# Editing a nanobody against an RNase H type-1 domain

The starting design was a 123-residue nanobody, modelled against a strand and the neighbouring helices of an RNase H type-1 domain-containing protein from unclassified Candidatus Omnitrophota.

Target sequence: MKNKRVEIYIDGGSRGNPGPAGIGVVILDERGKKIKDIAKYIGETTNNIAEYNALLYGLEEALIIRADEILINMDSELVAKQLSGDYRVKDSNIKPLFERALNMLKSFKGFEIKHIKREKNKEADKLVNKAINLASLI

Starting design: EVQLVESGGGLVQAGGSLRLFCAASGFTFSDYSMSWLRQAPGKRREWVALIMRGGNTLYADSVKDRFTISRDNAKNTVSLQMNSLKPEDTAIYFCARPRRPYSLTVFEDKLYWGQGTQVTVSS

Computed backbone of the complex, before any changes:
């Protein structure tokens, strides 16, 4: 059976640090066709917690659709460097999210985490804003 | 002149142990995550263990709790302790690093790897 690969774009952000926060996830198949997107309000939190939540939602969805291999794109330099081991994770609120993300990666037959420029992550960013804007209507 | 030289392979009975070593040269070793991959006859190359720059480790489910990856940045070495070996662990084992610093990848087309060392586990 051939490996199933997906490409995932994630973004998380808050308005204020902390402030109202959301996540955006875009999942593409190996041909670049969108399989799914996710926009979700996650309450009041920090930018970094929002970014890690976006990563976890992306990883969980990849497991649900039974992807064998994943390529994850993010525009957060801090999170990308923490995941590559360049920066140590000491914050008690971030460390459990970081460890959960690493534990999920081991379930895949192949993975890559890639830091991309913000202008290449616009669809995920729009989903973040959509999630936060929708929540403000309540 | 990036070089990764694996050693420590050999023949061992099932249930036995081996320790593999990888000597690295030609690059700033501490800037890279390091990994071990393996290729059994007729199979795709698969990742088995990864160690990050800061020492965090990941293991494929097939080797979890049996294999331990470690690194020594002072000696530019990576090692793989393999315990409770099974015939299914028979493969050529490759030490690898990403082609670029600061990337986390186990995709073989994104890796630089050595010649490999043969591990044979007899039943």
């Amino acid at each position: 059976m051939k490996n199933k690969r997906v490409e995932i774009y994630i973004d998380g952000g808050s308005r204020g640090n902390p402030g109202p926060a959301g996540i955006g996830v875009v999942i593409l198949d190996e041909r670049g066709k969108k399989i799914k997107d996710i926009a979700k309000y996650i309450g009041e939190t920090t930018n970094n917690i929002a970014e890690y939540n976006a990563l976890l939602y992306g990883l969980e969805e990849a497991l649900i659709i039974r992807a064998d291999e994943i390529l994850i794109n993010m525009d957060s330099e801090l999170v990308a460097k923490q995941l590559s081991g360049d920066y140590r994770v000491k914050d008690s609120n971030i460390k459990p999210l970081f460890e959960r993300a690493l534990n999920m990666l081991k379930s895949f037959k192949g993975f890559e985490i890639k830091h991309i420029k913000r202008e290449k992550n616009k669809e995920a960013d729009k989903l973040v804003n959509k999630a936060i804007n929708l929540a403000s209507l309540i | 002149e990036v070089q990764l030289v694996e050693s420590g392979g050999g023949l061992v009975q099932a249930g036995g142990s081996l320790r593999l070593f990888c000597a690295a040269s030609g690059f700033t070793f501490s800037d890279y995550s390091m990994s071990w991959l393996r290729q059994a006859p007729g199979k795709r190359r698969e990742w088995v263990a990864l160690i990050m720059r800061g020492g965090n480790t990941l293991y494929a489910d097939s080797v979890k709790d049996r294999f331990t990856i470690s690194r020594d940045n002072a000696k530019n070495t990576v090692s793989l302790q393999m315990n409770s070996l099974k015939p299914e662990d028979t493969a050529i084992y490759f030490c690898a690093r990403p082609r670029r610093p600061y990337s986390l990848t186990v995709f073989e087309d994104k890796l630089y790897w050595g010649q490999g060392t043969q591990v044979t586990v007899s039943s």

All structures and effects on binding were computed, not measured. Numbering runs sequentially along each chain rather than by an antibody scheme, and residues belong to the binder unless assigned to the target.

CDR3 lay along the strand, with L104 and V106 making backbone hydrogen bonds to target I113 and F111. T105 and K110 met target E112, while F107 covered a patch including target R5, E69 and I70. W47, L50 and L58 gathered around target F111, M52 lay against target L83, G85 and L102, and R53 formed a salt bridge with target D86. Each mutant was made from the best design so far, called the parent.

## 1. L104→I and K110→P

The predicted interface for L104→I with K110→P was far worse than the parent's. L104 had rested on target F111 and I113, and K110 had paired with target E112, but the mutant could not be placed reliably. Proline removes the charge and restricts the backbone, which may have distorted CDR3, although neither edit was isolated.

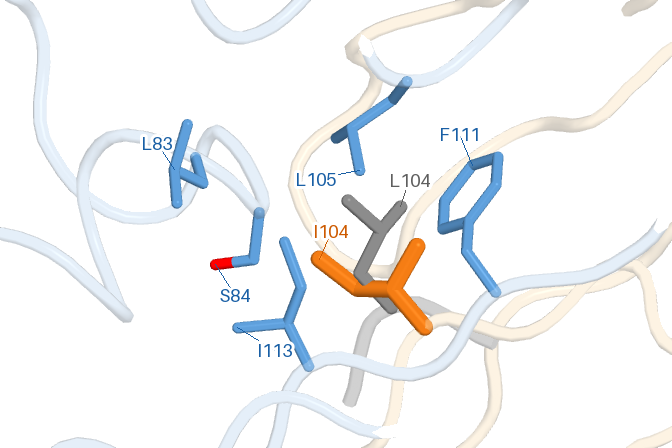
L104→I is shown with the old side chain in gray, the new one in orange, and target L83, S84, L105, F111 and I113 in blue. In every panel, a dashed line is a polar contact in that particular model; the text follows the consensus of the predictions, so the two can differ.

## 2. T105→F

The T105→F mutant was predicted to bind far less tightly than the parent. Threonine had sat against target E112, whereas phenylalanine gave no dependable binding position. A large, nonpolar ring was probably a poor neighbour for that carboxylate.

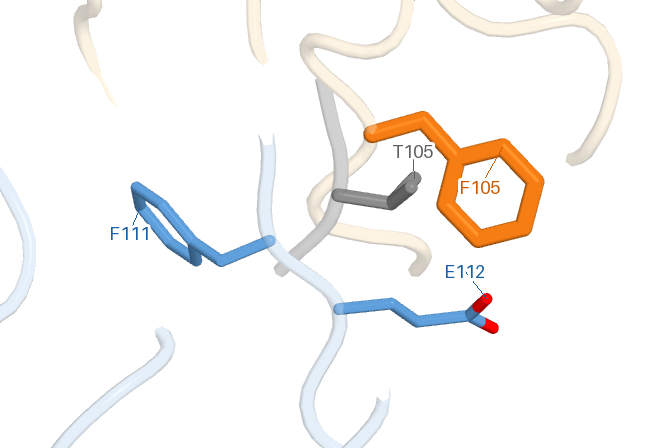
T105→F is shown beside target F111 and E112.

## 3. T105→R and F107→I

Modelling T105→R with F107→I suggested poorer binding. R105 added a salt bridge to target E112, and D109 gained one with target R5. I107 still met target G110, F111 and E112 but lost the ring's reach to target R5, E69 and I70. Either the longer side chain at 105 or the reduced packing at 107 could have outweighed the new charge pairs.

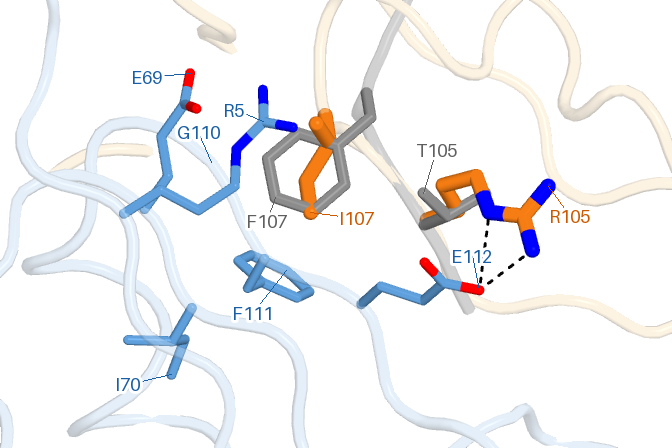
F107→I and T105→R are shown with target R5, E69, I70, F111 and E112.

## 4. L58→F and T105→K

With L58→F and T105→K, the computed interface was far worse than the parent's. L58 had fitted against target L102 and F111, and T105 against target E112. No reliable complex emerged, so crowding by either larger side chain remained only a possible explanation.

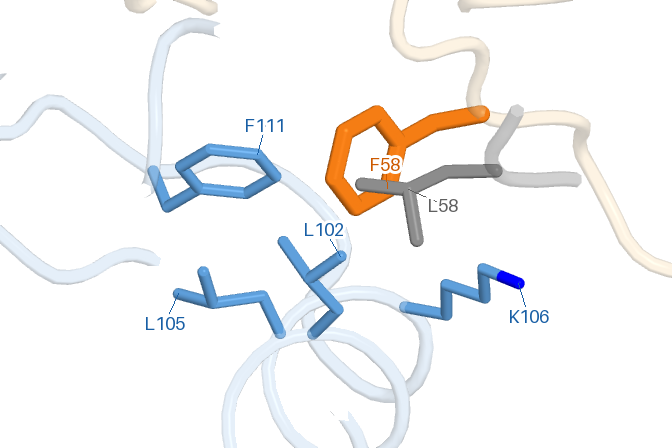
L58→F is shown among target L102, L105, K106 and F111.

## 5. Y59→W and T105→Y

The mutant carrying Y59→W and T105→Y was expected to bind far less tightly, leaving the starting design as parent. Y59 had only grazed target K106, while T105 had contacted target E112. The mutant's placement was uncertain, as with phenylalanine at 105, hinting that a ring was unwelcome there even with a hydroxyl. Tryptophan may also have contributed.

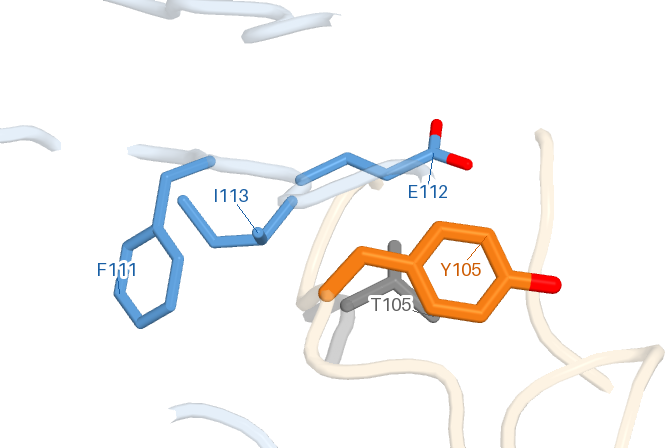
T105→Y is shown beside target F111, E112 and I113.

## 6. Y102→G and L104→I

Modelling Y102→G with L104→I suggested better binding, and both edits were carried forward. G102 gave up tyrosine's contact with target D86. I104 kept the backbone bond to target I113 while shifting its packing from target F111 to S84, and L58 gained target L105. Glycine may have relaxed the loop, or the β-branched isoleucine may have suited strand pairing.

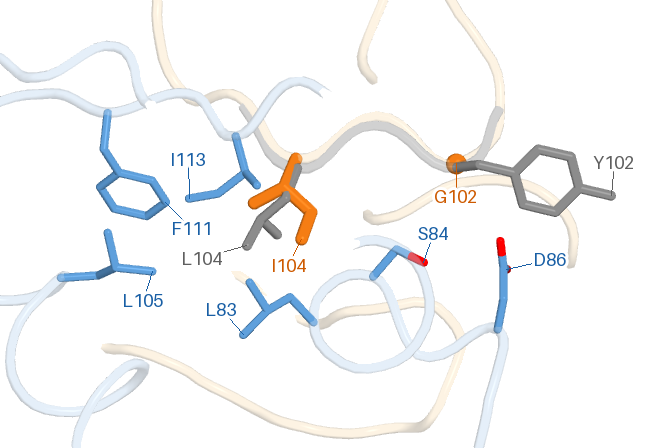
L104→I and Y102→G are shown with target L83, S84, D86, F111 and I113.

## 7. K110→H

The predicted interface for K110→H was better, making this mutant the parent. Histidine replaced lysine's salt bridge and packing at target E112 with a hydrogen bond, and T105 gained its own hydrogen bond to that glutamate. Compact donors apparently served this carboxylate better than a long, flexible cation.

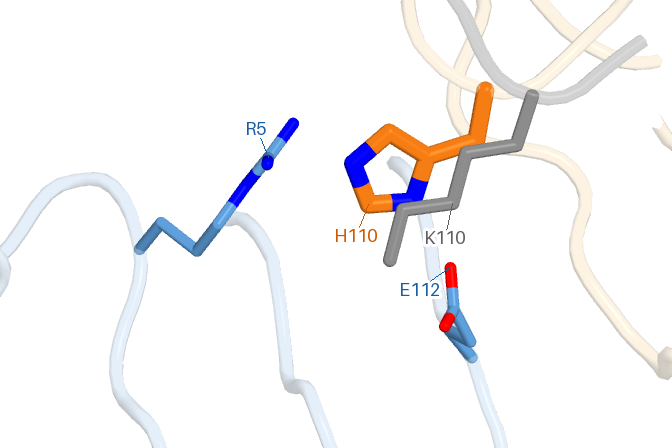
K110→H is shown with target R5 and E112.

## 8. M52→L and V106→A

The M52→L and V106→A mutant was predicted to bind far less tightly than the parent. Residue 52 moved from target S84 to G85 and L102, and the hydrogen bonds from G54 and N56 to the backbone of target Q82–S84 disappeared. A106 lost valine's packing on target G110 and F111, along with its backbone bond to the latter. Both CDR2 and CDR3 thus lost anchors, and either loss could have mattered.

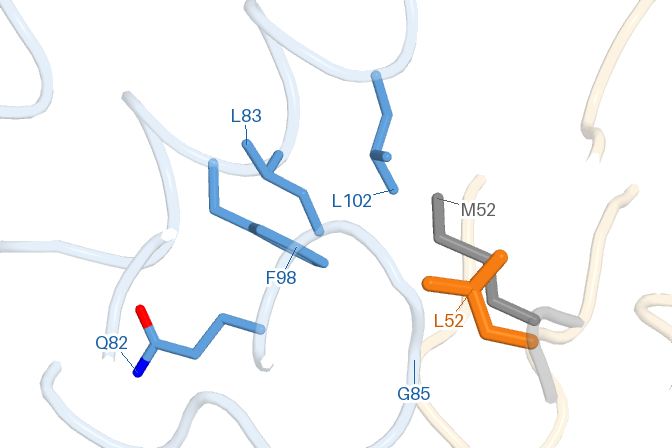
M52→L is shown near target Q82, L83, G85 and L102, with the old binder laid onto the new pose.

## 9. M52→Y

Modelling M52→Y suggested far poorer binding. Tyrosine retained methionine's contact with target S84 and added target L102, yet G54 and N56 again lost their bonds to the target backbone. The rigid ring probably displaced CDR2 from a position that flexible methionine allowed, at a cost the extra packing could not repay.

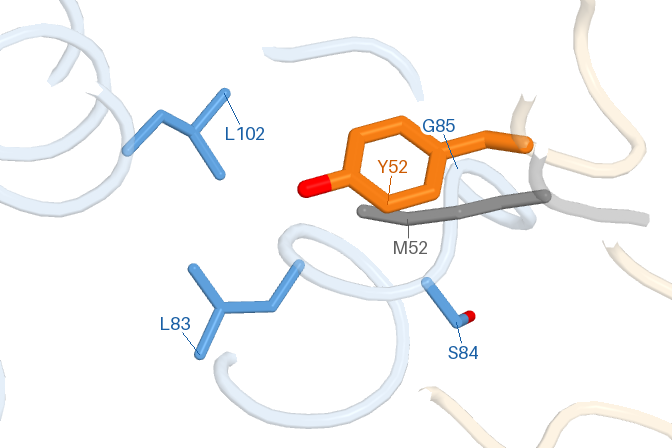
M52→Y is shown with target L83, S84, G85 and L102.

## 10. N56→F and I104→M

The computed interface for N56→F with I104→M was worse than the parent's. F56 leaned on target L102 but could not replace asparagine's hydrogen bonds to target Q82 and L83, and G54 lost its bond to target S84. M104 stayed paired with target I113 and reached target L83 and F111. The missing polar contacts offered a plausible explanation, though the edits were not separated.

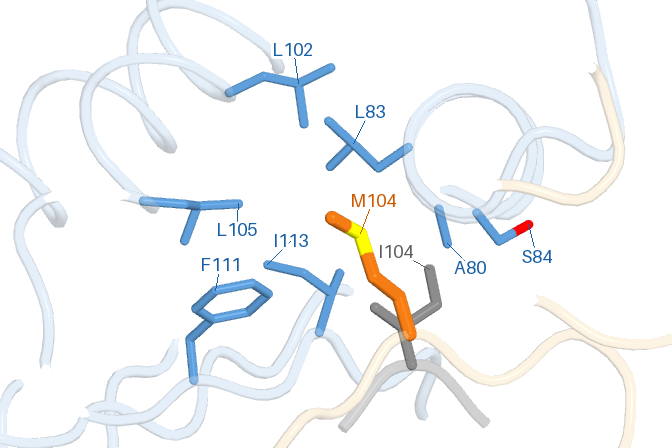
I104→M is shown among target L83, S84, F111 and I113.

## 11. G55→L and Y59→K

The G55→L and Y59→K mutant was predicted to bind about as tightly as the parent and was not retained. Before and after, position 55 merely brushed target S84, as position 59 did target K106. Both seemed too peripheral for these edits to matter much.

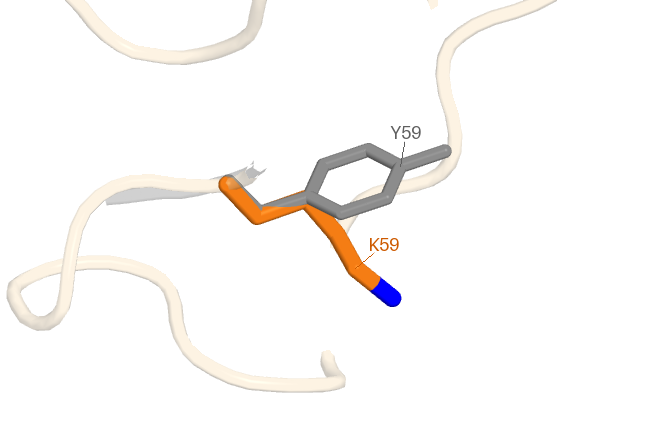
Y59→K is shown with no target residue close enough to be drawn.

## 12. Y59→Q and I104→Y

Modelling Y59→Q with I104→Y suggested poorer binding. Q59 made no lasting contact. Y104 touched target F111 and hydrogen-bonded to the backbone of target L83, but lost the pairing with target I113, while N56 lost its bonds to target Q82 and L83. Accommodating the ring may have pulled CDR3 off the strand.

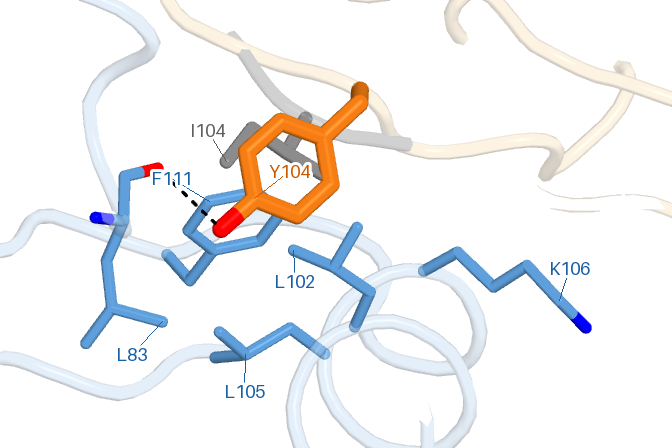
I104→Y is shown near target L83, L102, L105 and F111, with the old binder laid onto the new pose.

## 13. I104→L and F107→L

For I104→L with F107→L, the predicted interface was far worse than the parent's. I104 had contacted target S84 and I113, and F107 had spanned a patch including target E69, L71 and F111. The mutant had no trustworthy placement, so contacts could not explain why such modest edits cost so much.

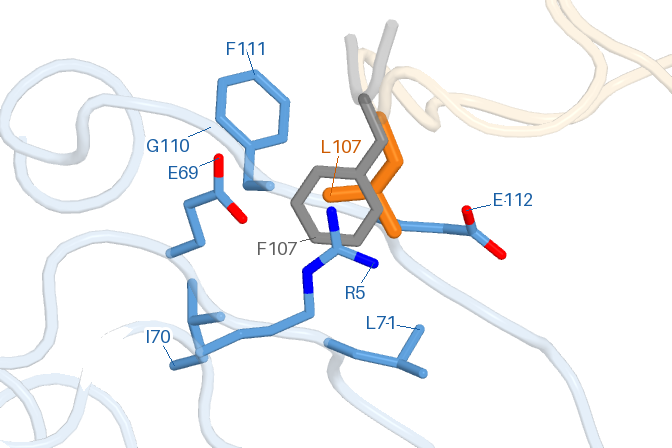
F107→L is shown near target R5, E69, L71 and F111, with the mutant laid onto the parent's pose.

## 14. D31→T and F107→I

The D31→T and F107→I mutant was predicted to bind more tightly and became the parent. Position 31, in CDR1, made no persistent contact in either form. I107 covered less than phenylalanine but retained target E69, L71, G110 and F111. Nearby, S103 bonded to target E112, T105 bonded to the backbone of target F111, and H110 reached target L71.

The smaller side chain may have let CDR3 settle closer, although a role for T31 was not excluded. F107→I had also appeared in the poorer mutant 3, with a different partner edit and parent.

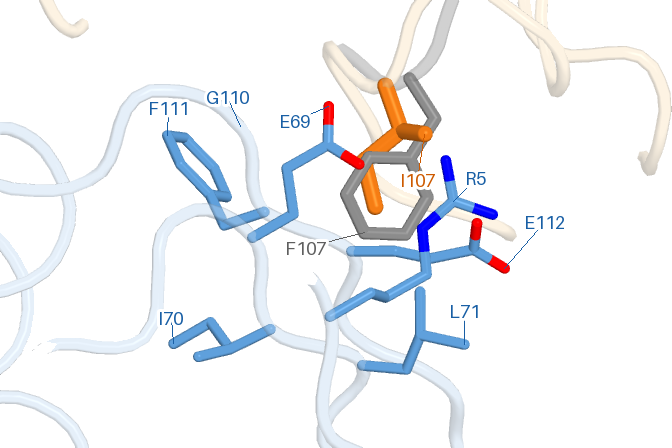
F107→I is shown with target R5, E69, L71, G110 and F111.

## 15. I107→E

Modelling I107→E suggested far poorer binding. Glutamate gained a hydrogen bond to the backbone of target F111, but lost isoleucine's contact with target L71 and put a negative charge beside target E69. T105 also lost its bond to target E112. Repulsion and reduced hydrophobic packing probably acted together.

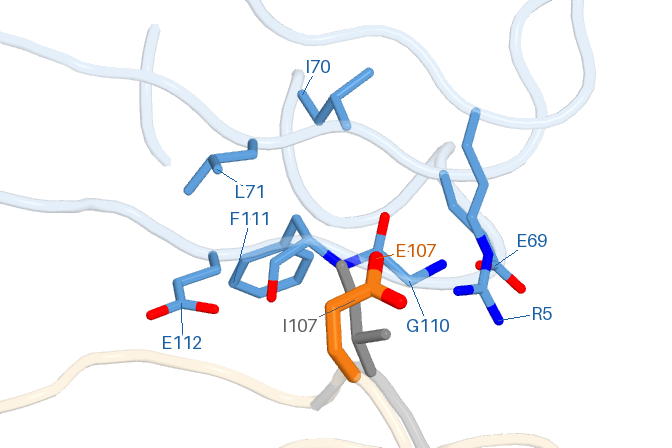
I107→E is shown with target E69, L71, G110, F111 and E112.

## 16. S103→V and T105→S

The computed interface for S103→V with T105→S was better than the parent's, and both edits were kept. V103 traded a hydrogen bond to target E112 for packing on target E112 and K114, whose side chains have nonpolar stems. S105 lost threonine's bond to the backbone of target F111 but preserved the one to target E112. The gain may have come from added packing, a less crowded hydroxyl, or both.

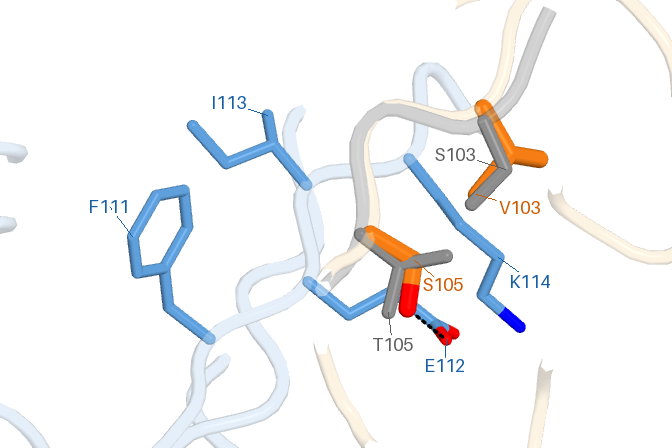
S103→V and T105→S are shown along target F111, E112, I113 and K114.

## 17. S105→V

The S105→V mutant was expected to bind less tightly than the parent. Valine still touched target E112 but could not hydrogen-bond to it, and I107 lost contact with the same residue. This single edit suggested that position 105 benefited from a hydroxyl as well as small size.

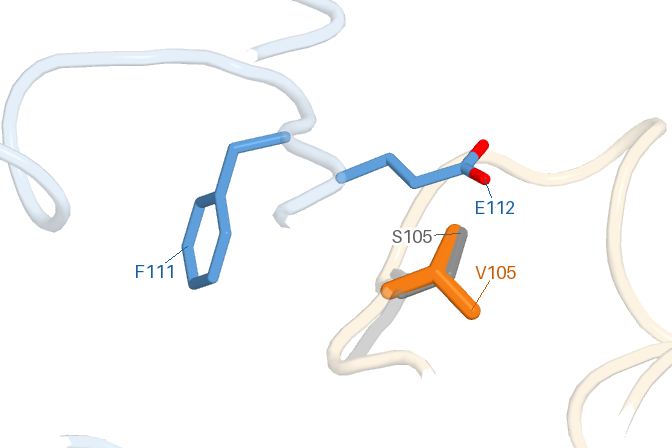
S105→V is shown beside target F111 and E112.

## 18. N56→E and H110→V

Modelling N56→E with H110→V suggested far poorer binding. E56, lacking an amide donor, lost asparagine's hold on target Q82–G85, and G54 lost its bond to target S84. V110 only skimmed target E112, where histidine had formed a hydrogen bond while also resting on target L71. Each edit removed a polar anchor, and their shares of the decline were unresolved.

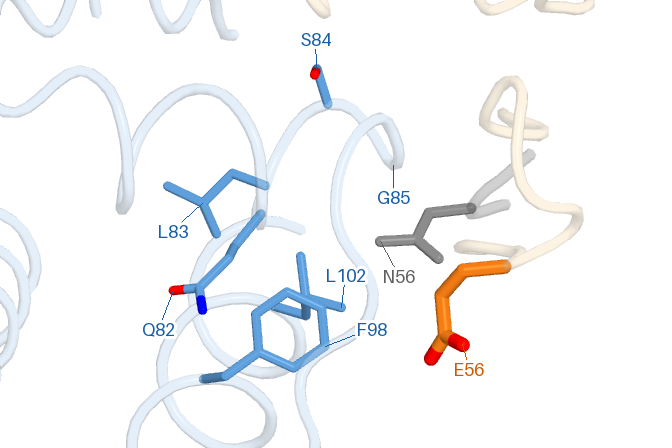
N56→E is shown with target Q82, L83, S84 and G85.

## The resulting design

Mutant 16 was the best overall, with predicted binding far better than that of the starting design and a confidently modelled interface. It carried D31→T, Y102→G, S103→V, L104→I, T105→S, F107→I and K110→H.

Final design: EVQLVESGGGLVQAGGSLRLFCAASGFTFSTYSMSWLRQAPGKRREWVALIMRGGNTLYADSVKDRFTISRDNAKNTVSLQMNSLKPEDTAIYFCARPRRPGVISVIEDHLYWGQGTQVTVSS

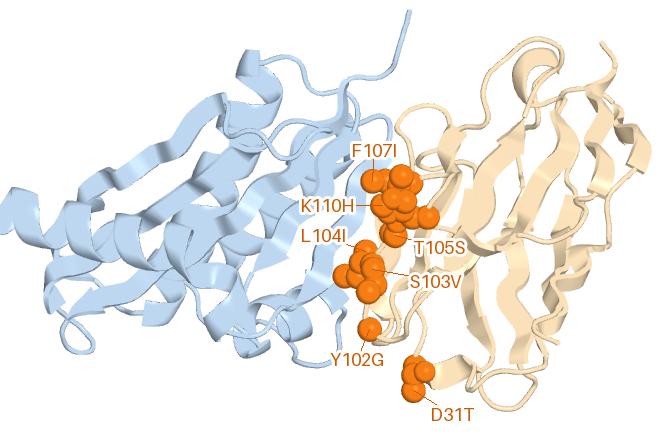
The whole final complex is shown with the target in pale blue, the binder in pale orange, and side chains that differ from the start as orange spheres.

## What the predictions favored

The predictions favored a CDR3 paired backbone to backbone with target F111 and I113, through V106 and I104. Compact, β-branched hydrophobic residues occupied 103, 104, 106 and 107, although the gains at these positions all came in paired edits. Target E112 was best met by modest-sized hydrogen-bond donors: a small hydroxyl at 105 and histidine at 110.

In CDR2, the favored arrangement kept flexible methionine at 52 and an amide at 56, with G54 and N56 bonded to the backbone of target Q82–S84. W47, L50 and L58 surrounded target F111, while R53, D61 and D109 formed salt bridges with target D86, K106 and R5, respectively; none of these supporting positions was edited alone.

The predictions argued against aromatic rings at 52 and 105, losing the hydroxyl at 105, and negative charge at 107. Paired edits cast less certain doubt on long cations at 105, larger residues at 58 and 104, alanine at 106, proline or valine at 110, and replacing N56. Across the series, new side-chain contacts did not compensate when CDR2 lost its hydrogen bonds to the target backbone.